Mutating an antibody Fv against an ESAT-6-like protein

The target was an ESAT-6-like protein from Brevibacteriaceae, and the sequence used may represent only one domain. Its binding site lay almost entirely on helices, with alanine, methionine and leucine side chains set among polar and charged ones.

Target sequence: MSYFEVDSERVISAAGMANKSVETLSTETDALMAHLNSLADSWKGGAAQNFQSVAKEWEGVQRRVHESLGKIRDALQTAGTQYSDVENSNMRMFSA

Starting antibody Fv: VH: QVQLVQSGAEVKKPGASVKVSCKASGYTFSLRFINWVRQAPGQGLEWMGWILPYYGDTNYAQKVQGRVTMTADTSTSTAYMDLRSLRSDDTAVYYCARAPRGGGFLALDVWGQGTTVTVSS VL: DIVMTQTPLSLSVTPGQPASISCKSSQSLDEQIFSTDLYWYLQKPGQPPQLLIYKISNRASGVPDRFSGSGSGTDFTLKISRVEAEDVGIYYCMQSNYNRATFGQGTKVEIK

Predicted starting complex, target first:
Amino acid sequence: MSYFEVDSERVISAAGMANKSVETLSTETDALMAHLNSLADSWKGGAAQNFQSVAKEWEGVQRRVHESLGKIRDALQTAGTQYSDVENSNMRMFSA
Amino acid sequence: QVQLVQSGAEVKKPGASVKVSCKASGYTFSLRFINWVRQAPGQGLEWMGWILPYYGDTNYAQKVQGRVTMTADTSTSTAYMDLRSLRSDDTAVYYCARAPRGGGFLALDVWGQGTTVTVSS
Amino acid sequence: DIVMTQTPLSLSVTPGQPASISCKSSQSLDEQIFSTDLYWYLQKPGQPPQLLIYKISNRASGVPDRFSGSGSGTDFTLKISRVEAEDVGIYYCMQSNYNRATFGQGTKVEIK
């Protein structure tokens, strides 16, 4: 018997909490982009040019944020599956 | 299974209001934009607006601004579209549709079955 | 608002033959302050619309490779390389940003 144990319930629970944060951040990022679009529709003229430039830069950044959140989401799914499969003679509990 | 299930058909008189419901299942309702799109008989699709249920933030098409209110109840996973001061040209099938995560919140990937609203005197 | 204009409004196609639908925007989608995406939807008879193409040329999940989208600026095209009976319905282009969407008027595709 191995003297190392994997606490699969703690890993699955922590992955669940992290996934909730990933989902919330994804939503906040989309909400900010929607609000910046609304402001850009309303705010015109020379004073607005700096805002438009910063908002356009953010649009590029938010795509990278979504890419990164997607990778974290995928990794959290893999961790949950991996630790669920470790337990035993019943290797099928959460296999896709 | 991700589903959007809408309320049943309605018949209304001019000047009345209608409230269409859209119940979501199979995903985290509060964290995805819900769009409303209508289609008058024999006509094309017309976007009406969106709501983000998590904050209740909305954005409405100019044509319906002032007459529409979109709301969401996260405890029942249900979105609502309330259209007031109905006219005969509001007769249409009203659809709710979900956007995917991640920047394309108008790429409407899941649609409700539609709710027919008839406005006649 | 950006107006989307489709041509033709109606198309009658012999099965197995190609079809092409044009969608033109009143303003360049490349010149918007923010990225503005172009989508294609199919509404089969008696059904709600379904997403075919997103971001000009990407097929949605489950969409056959006989459907392809292309274009830039103001000119966009949906092509069906070989029309099948299941492809009948009304095709809509749609432009969107994070704020608003507008649809084209639709193109009815029929089998003759």

Nothing was tested at the bench: all structures and effects on binding came from a model. HC and LC mark the antibody's heavy and light chain residues, and unprefixed residues belong to the target. Numbering runs sequentially along each chain and follows no antibody scheme. Each variant was made from, and compared with, the best design so far, called the reference.

With HC L31→E and HC R101→Y, the antibody was predicted to grip the target worse. HC L31 had rested against E23 and T27, while HC R101 formed a salt bridge with E23. The variant could not be placed reliably, but adding an acid near E23 while removing a positive partner may have caused repulsion.

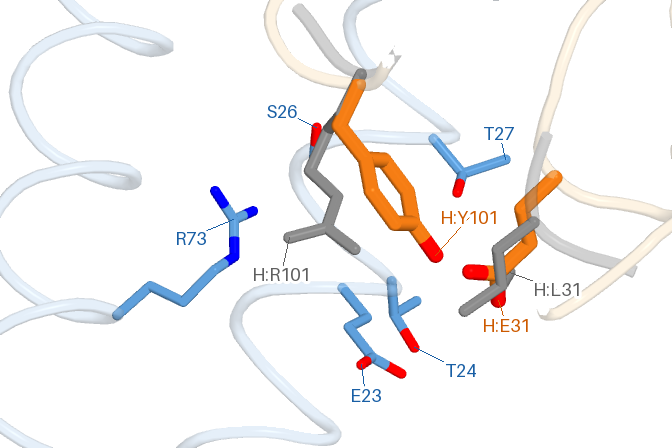
HC L31→E and HC R101→Y near E23, T27 and R73, with old side chains gray, new ones orange and target residues blue. Each close-up shows one of several predicted models, with close polar atoms joined by dashes; the text goes by what most predictions agree on, which may be fewer bonds.

Per the model, HC R101→P with LC Y98→F probably did not alter affinity, and the reference stayed. Proline gave up the E23 salt bridge and only grazed S26, but it also removed a positive charge from beside R73. Phenylalanine lost the tyrosine's hydrogen bond to Q62 while staying against M33 and A34. Losses and gains may have balanced.

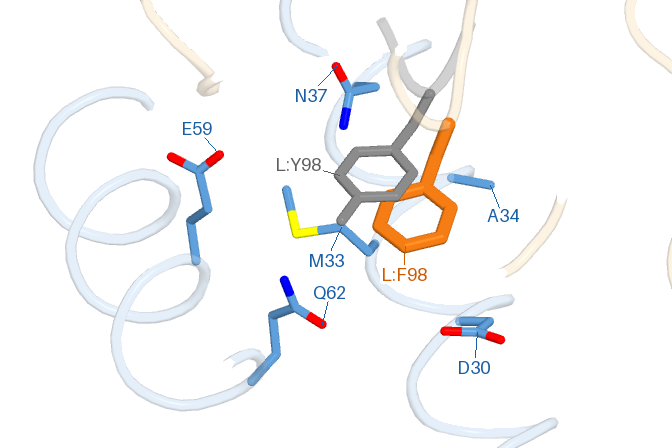
LC Y98→F beside D30, M33, A34 and Q62.

HC G102→L with LC F34→N greatly weakened predicted binding. The backbone of HC G102 had hydrogen-bonded to D30, and LC F34 had nestled among M33, L36, N37, A40, A55 and E59. No dependable complex emerged. Leucine may have crowded the heavy chain loop, and a small, polar asparagine would cover the largely nonpolar patch poorly.

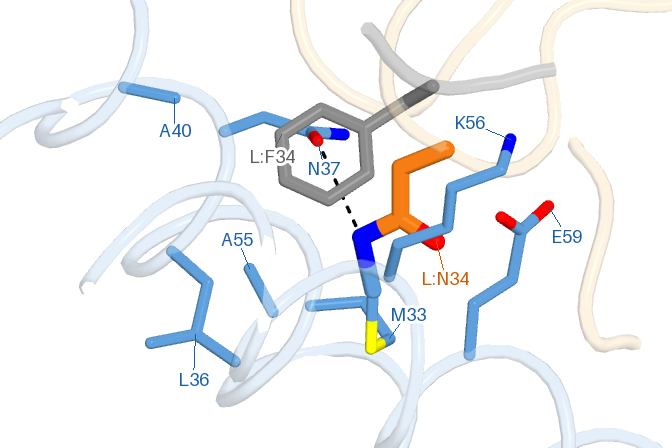
LC F34→N among M33, L36, A40, A55 and E59.

With HC Y54→N and HC Y55→F, the modelled grip was far worse. HC Y54 had only brushed T24 and E28, whereas HC Y55 lay against E28 and hydrogen-bonded to it. Losing that hydroxyl may have mattered, but without a trustworthy structure for the variant, the size of the drop went unexplained.

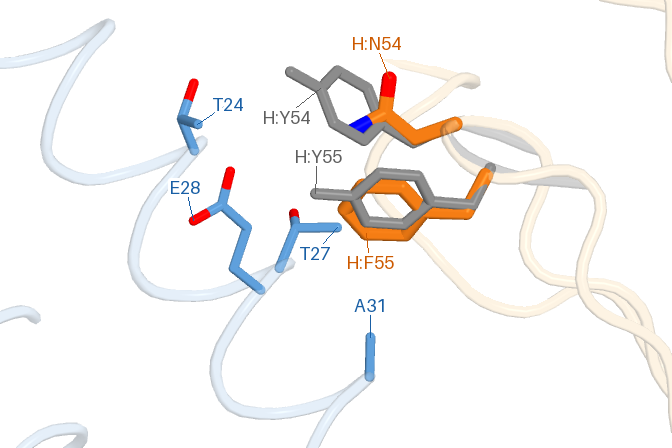
HC Y54→N and HC Y55→F near T24, T27, E28 and A31.

According to the model, HC D57→M probably left affinity as it was, so it was not kept. The aspartate's hydrogen bond to H35 gave way to methionine packing against A31 and H35, while HC R101 lost touch with S26. The new nonpolar contact seemed to repay only what had been lost.

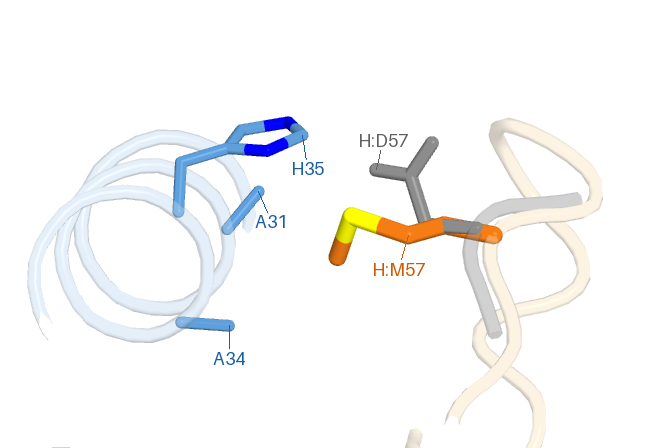
HC D57→M beside A31, A34 and H35.

HC L52→Y with HC G102→T sharply weakened computed binding. HC L52 had sat against T27 and A31, and HC G102 had bonded to D30 through its backbone. The new binding geometry was uncertain. Both mutations added bulk close to the helix, so either could have prevented a snug approach.

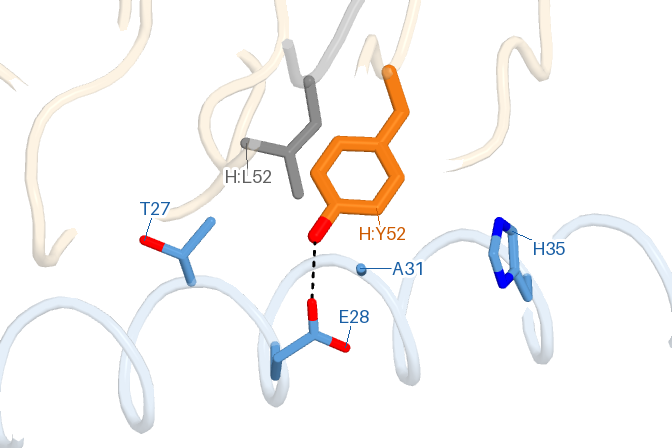
HC L52→Y near T27, E28, A31 and H35.

With LC F34→N and LC S35→G, the antibody was expected to hold the target less well. The pair removed the aromatic ring from the patch around M33 and L36, along with the serine side chain that hydrogen-bonded to E59 and R63. The model found no convincing arrangement, and the two losses could not be separated.

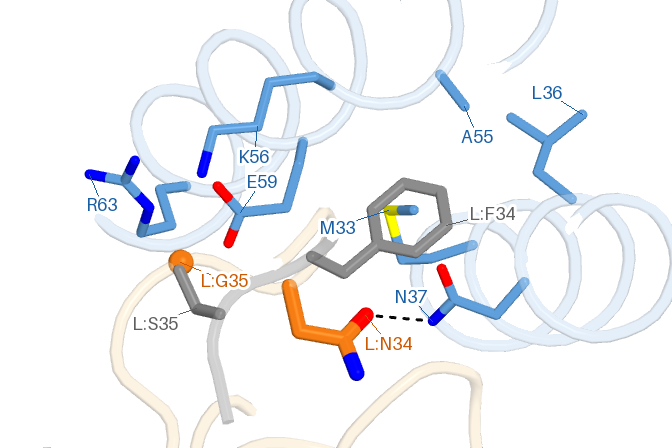
LC F34→N and LC S35→G near M33, L36, E59 and R63.

Per the model, HC G102→T with LC R100→F probably lowered affinity. The glycine had bonded to D30, and LC R100 had made a salt bridge with D41 that phenylalanine could not supply. The variant's contacts remained unresolved, so either the lost charge or a more constrained heavy chain loop could have been responsible.

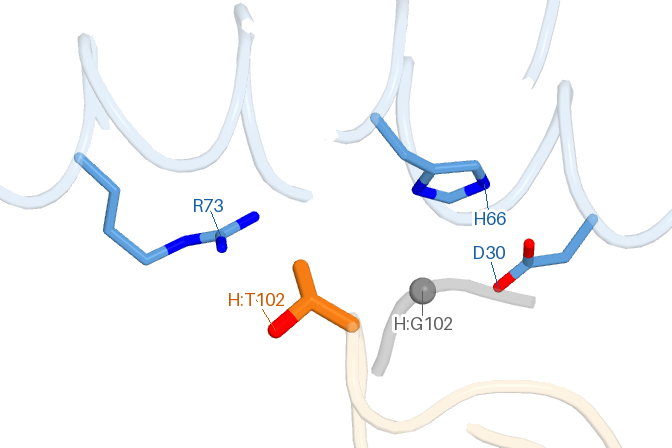
HC G102→T near D30, H66 and R73.

HC R32→Y left predicted binding essentially unchanged, and the starting design remained the reference. Neither side chain touched the target consistently. Elsewhere, HC R101 gained a hydrogen bond to the E23 backbone, and LC Y98 exchanged its bond to Q62 for bonding and packing with D30, apparently with no net benefit.

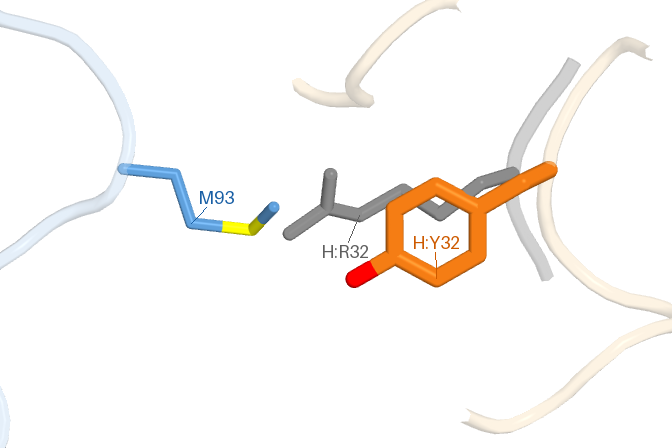
HC R32→Y shown with the target's M93.

With HC Y55→R and HC R101→Q, the antibody was predicted to grip the target better, and this variant became the reference. HC R55 formed a salt bridge with E28 in place of the tyrosine's hydrogen bond and packing. HC Q101 lost the E23 salt bridge but stayed against S26 and hydrogen-bonded to T27 and the E23 backbone. A neutral amide plausibly suited a spot flanked by acidic E23 and basic R73. The light chain's contacts also shifted, with LC Y98 moving onto A40 and D41, and neither mutation could take sole credit.

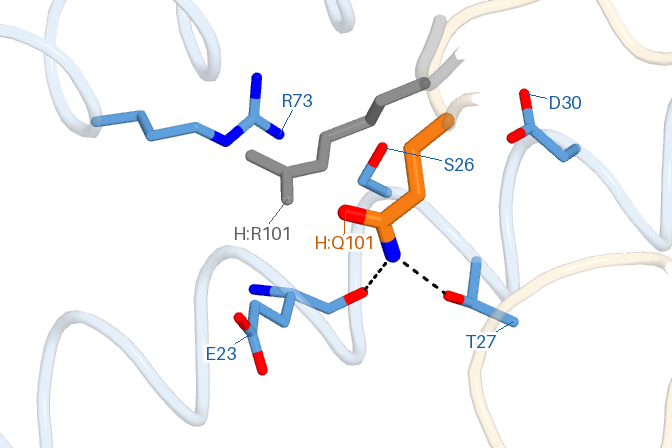
HC R101→Q among E23, S26, T27 and R73.

In the model, HC R55→Y with LC Q32→A probably made no difference to affinity, and neither was retained. The restored tyrosine replaced the E28 salt bridge with a hydrogen bond and lay against E28 and A31. LC position 32 had no lasting contact in either form. E28 therefore seemed to accept either partner, hinting that the preceding gain owed more to HC Q101.

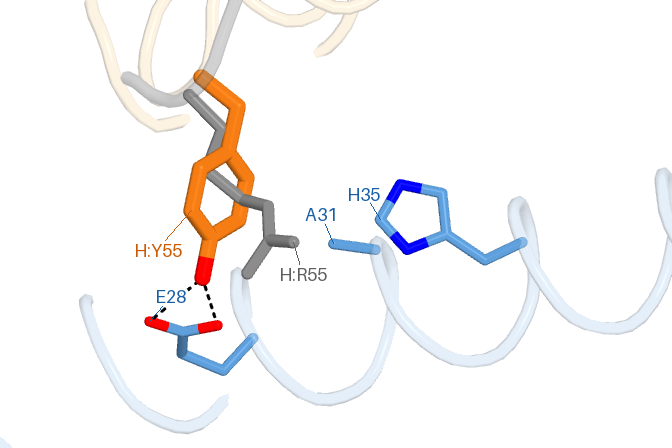
HC R55→Y beside E28, A31 and H35.

HC R32→Y, made on the current reference, strengthened predicted binding and was carried forward. The arginine had made no stable contact, and the tyrosine only skimmed E23. Across the interface, LC N97 gained a hydrogen bond to N37, LC N99 met S38, and LC Y98 left A40 and D41 for M33. The benefit may thus have been indirect. The same mutation had been neutral earlier, showing how an outcome can depend on the surrounding sequence.

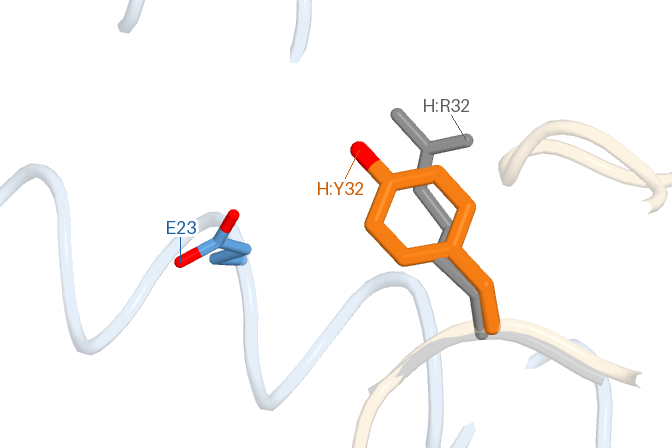
HC R32→Y near E23.

With HC D57→E and LC Y98→R, the computed grip was worse. Glutamate kept the hydrogen bond to H35 but not the packing, while arginine left M33 and A34 to form a salt bridge with D41. Hydrogen bonds from HC G103 to D30 and from LC N97 to N37 also disappeared. The added charge pair apparently did not make up for these losses.

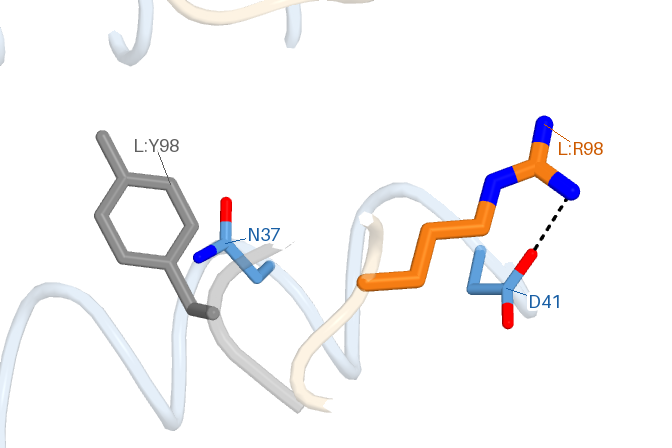
LC Y98→R near N37 and D41, with the old binder laid onto the new pose.

Per the model, HC D57→M with LC T36→V probably boosted affinity, and the pair entered the reference. Methionine again traded the H35 hydrogen bond for packing across A31 and H35, while LC position 36 made no persistent contact before or after. LC Y98 and LC N99 gained packing, although hydrogen bonds to D30, N37 and K56 were lost elsewhere. Valine may have adjusted its loop, but it was never tried alone, and methionine alone had been neutral in the starting design, so the source of the gain stayed open.

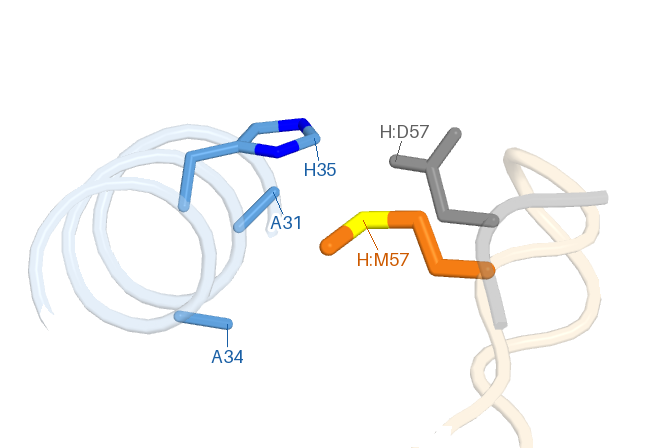
HC D57→M shown with A31, A34 and H35.

HC L31→I with HC F105→L weakened modelled binding. Isoleucine preserved the contacts with E23 and T27. However, HC F105 had pressed against D30, M33 and A34, and the smaller leucine scarcely reached D30 and A34. Lost aromatic coverage was a plausible cause, though HC T28 also lost its hydrogen bond to E23, and the branched isoleucine could have disturbed that loop.

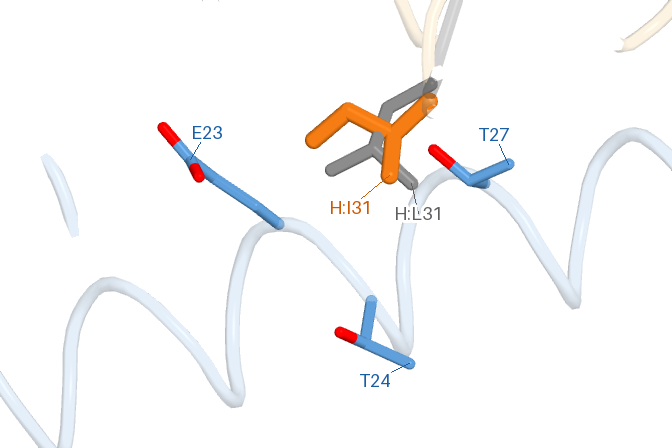
HC L31→I beside E23, T24 and T27.

With HC Q101→L, the antibody was predicted to hold the target less tightly. Leucine leaned on E23 but lost the S26 contact and could not reproduce the amide's hydrogen bonds to T27 and the E23 backbone. Because this mutation came alone, it gave the clearest sign that glutamine's polar contacts were useful here.

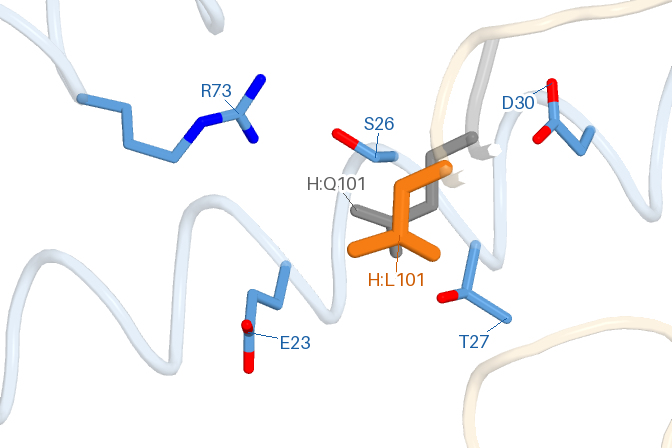
HC Q101→L among E23, S26, T27 and R73.

According to the model, HC A99→L with HC Q101→R probably lowered affinity by a large margin. Arginine regained the E23 salt bridge, but gave up glutamine's hydrogen bonds and again brought positive charge near R73. HC position 99 had no consistent contact with the target in either form, though the bulkier leucine may have distorted the loop from within.

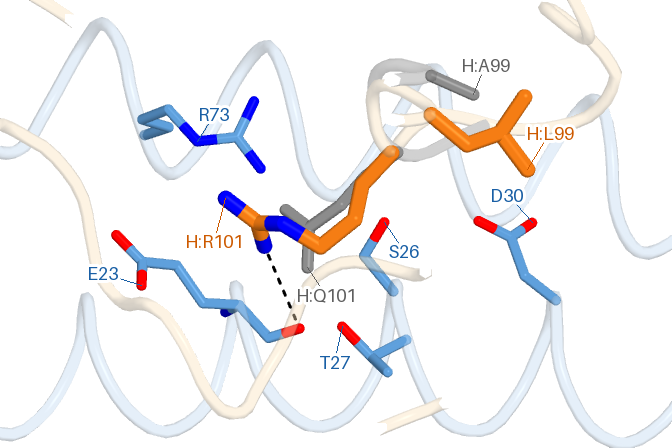
HC A99→L and HC Q101→R shown with E23, T27, D30 and R73.

The best design overall carried HC R32→Y, HC Y55→R, HC D57→M, HC R101→Q and LC T36→V. Its predicted binding was far better than that of the start, and its interface was modelled with moderate confidence.

Final antibody Fv: VH: QVQLVQSGAEVKKPGASVKVSCKASGYTFSLYFINWVRQAPGQGLEWMGWILPYRGMTNYAQKVQGRVTMTADTSTSTAYMDLRSLRSDDTAVYYCARAPQGGGFLALDVWGQGTTVTVSS VL: DIVMTQTPLSLSVTPGQPASISCKSSQSLDEQIFSVDLYWYLQKPGQPPQLLIYKISNRASGVPDRFSGSGSGTDFTLKISRVEAEDVGIYYCMQSNYNRATFGQGTKVEIK

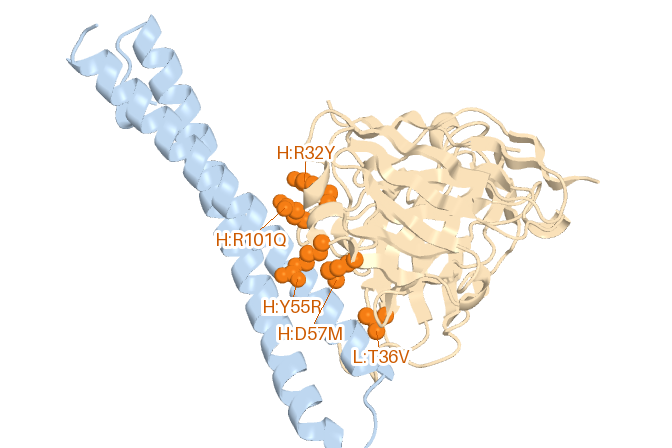
The whole final complex, with the target pale blue, the antibody pale orange and side chains that differ from the start as orange spheres.

On the heavy chain, the predictions favored a neutral, hydrogen-bonding glutamine at HC 101, facing E23 and T27, and either arginine or tyrosine at HC 55, facing E28. The best design covered the helix from T27 to H35 with nonpolar or aromatic side chains at HC L31, HC W50, HC L52, HC Y54, HC M57 and HC F105, while the backbone of HC G102 met D30. Tyrosine at HC 32 helped once HC R55 and HC Q101 were present. On the light chain, the favored arrangement kept aromatic LC F34 on the patch around M33, L36 and A55, small polar LC S35 beside K56 and E59, and positive LC R100 against D41.

The predictions argued against leucine at HC 101. They also disfavored variants that enlarged HC G102, HC L52 or HC A99, removed the rings of LC F34, HC Y54 or HC F105, or put an acid at HC 31 or arginine at LC 98, although each of those warnings rested on paired mutations.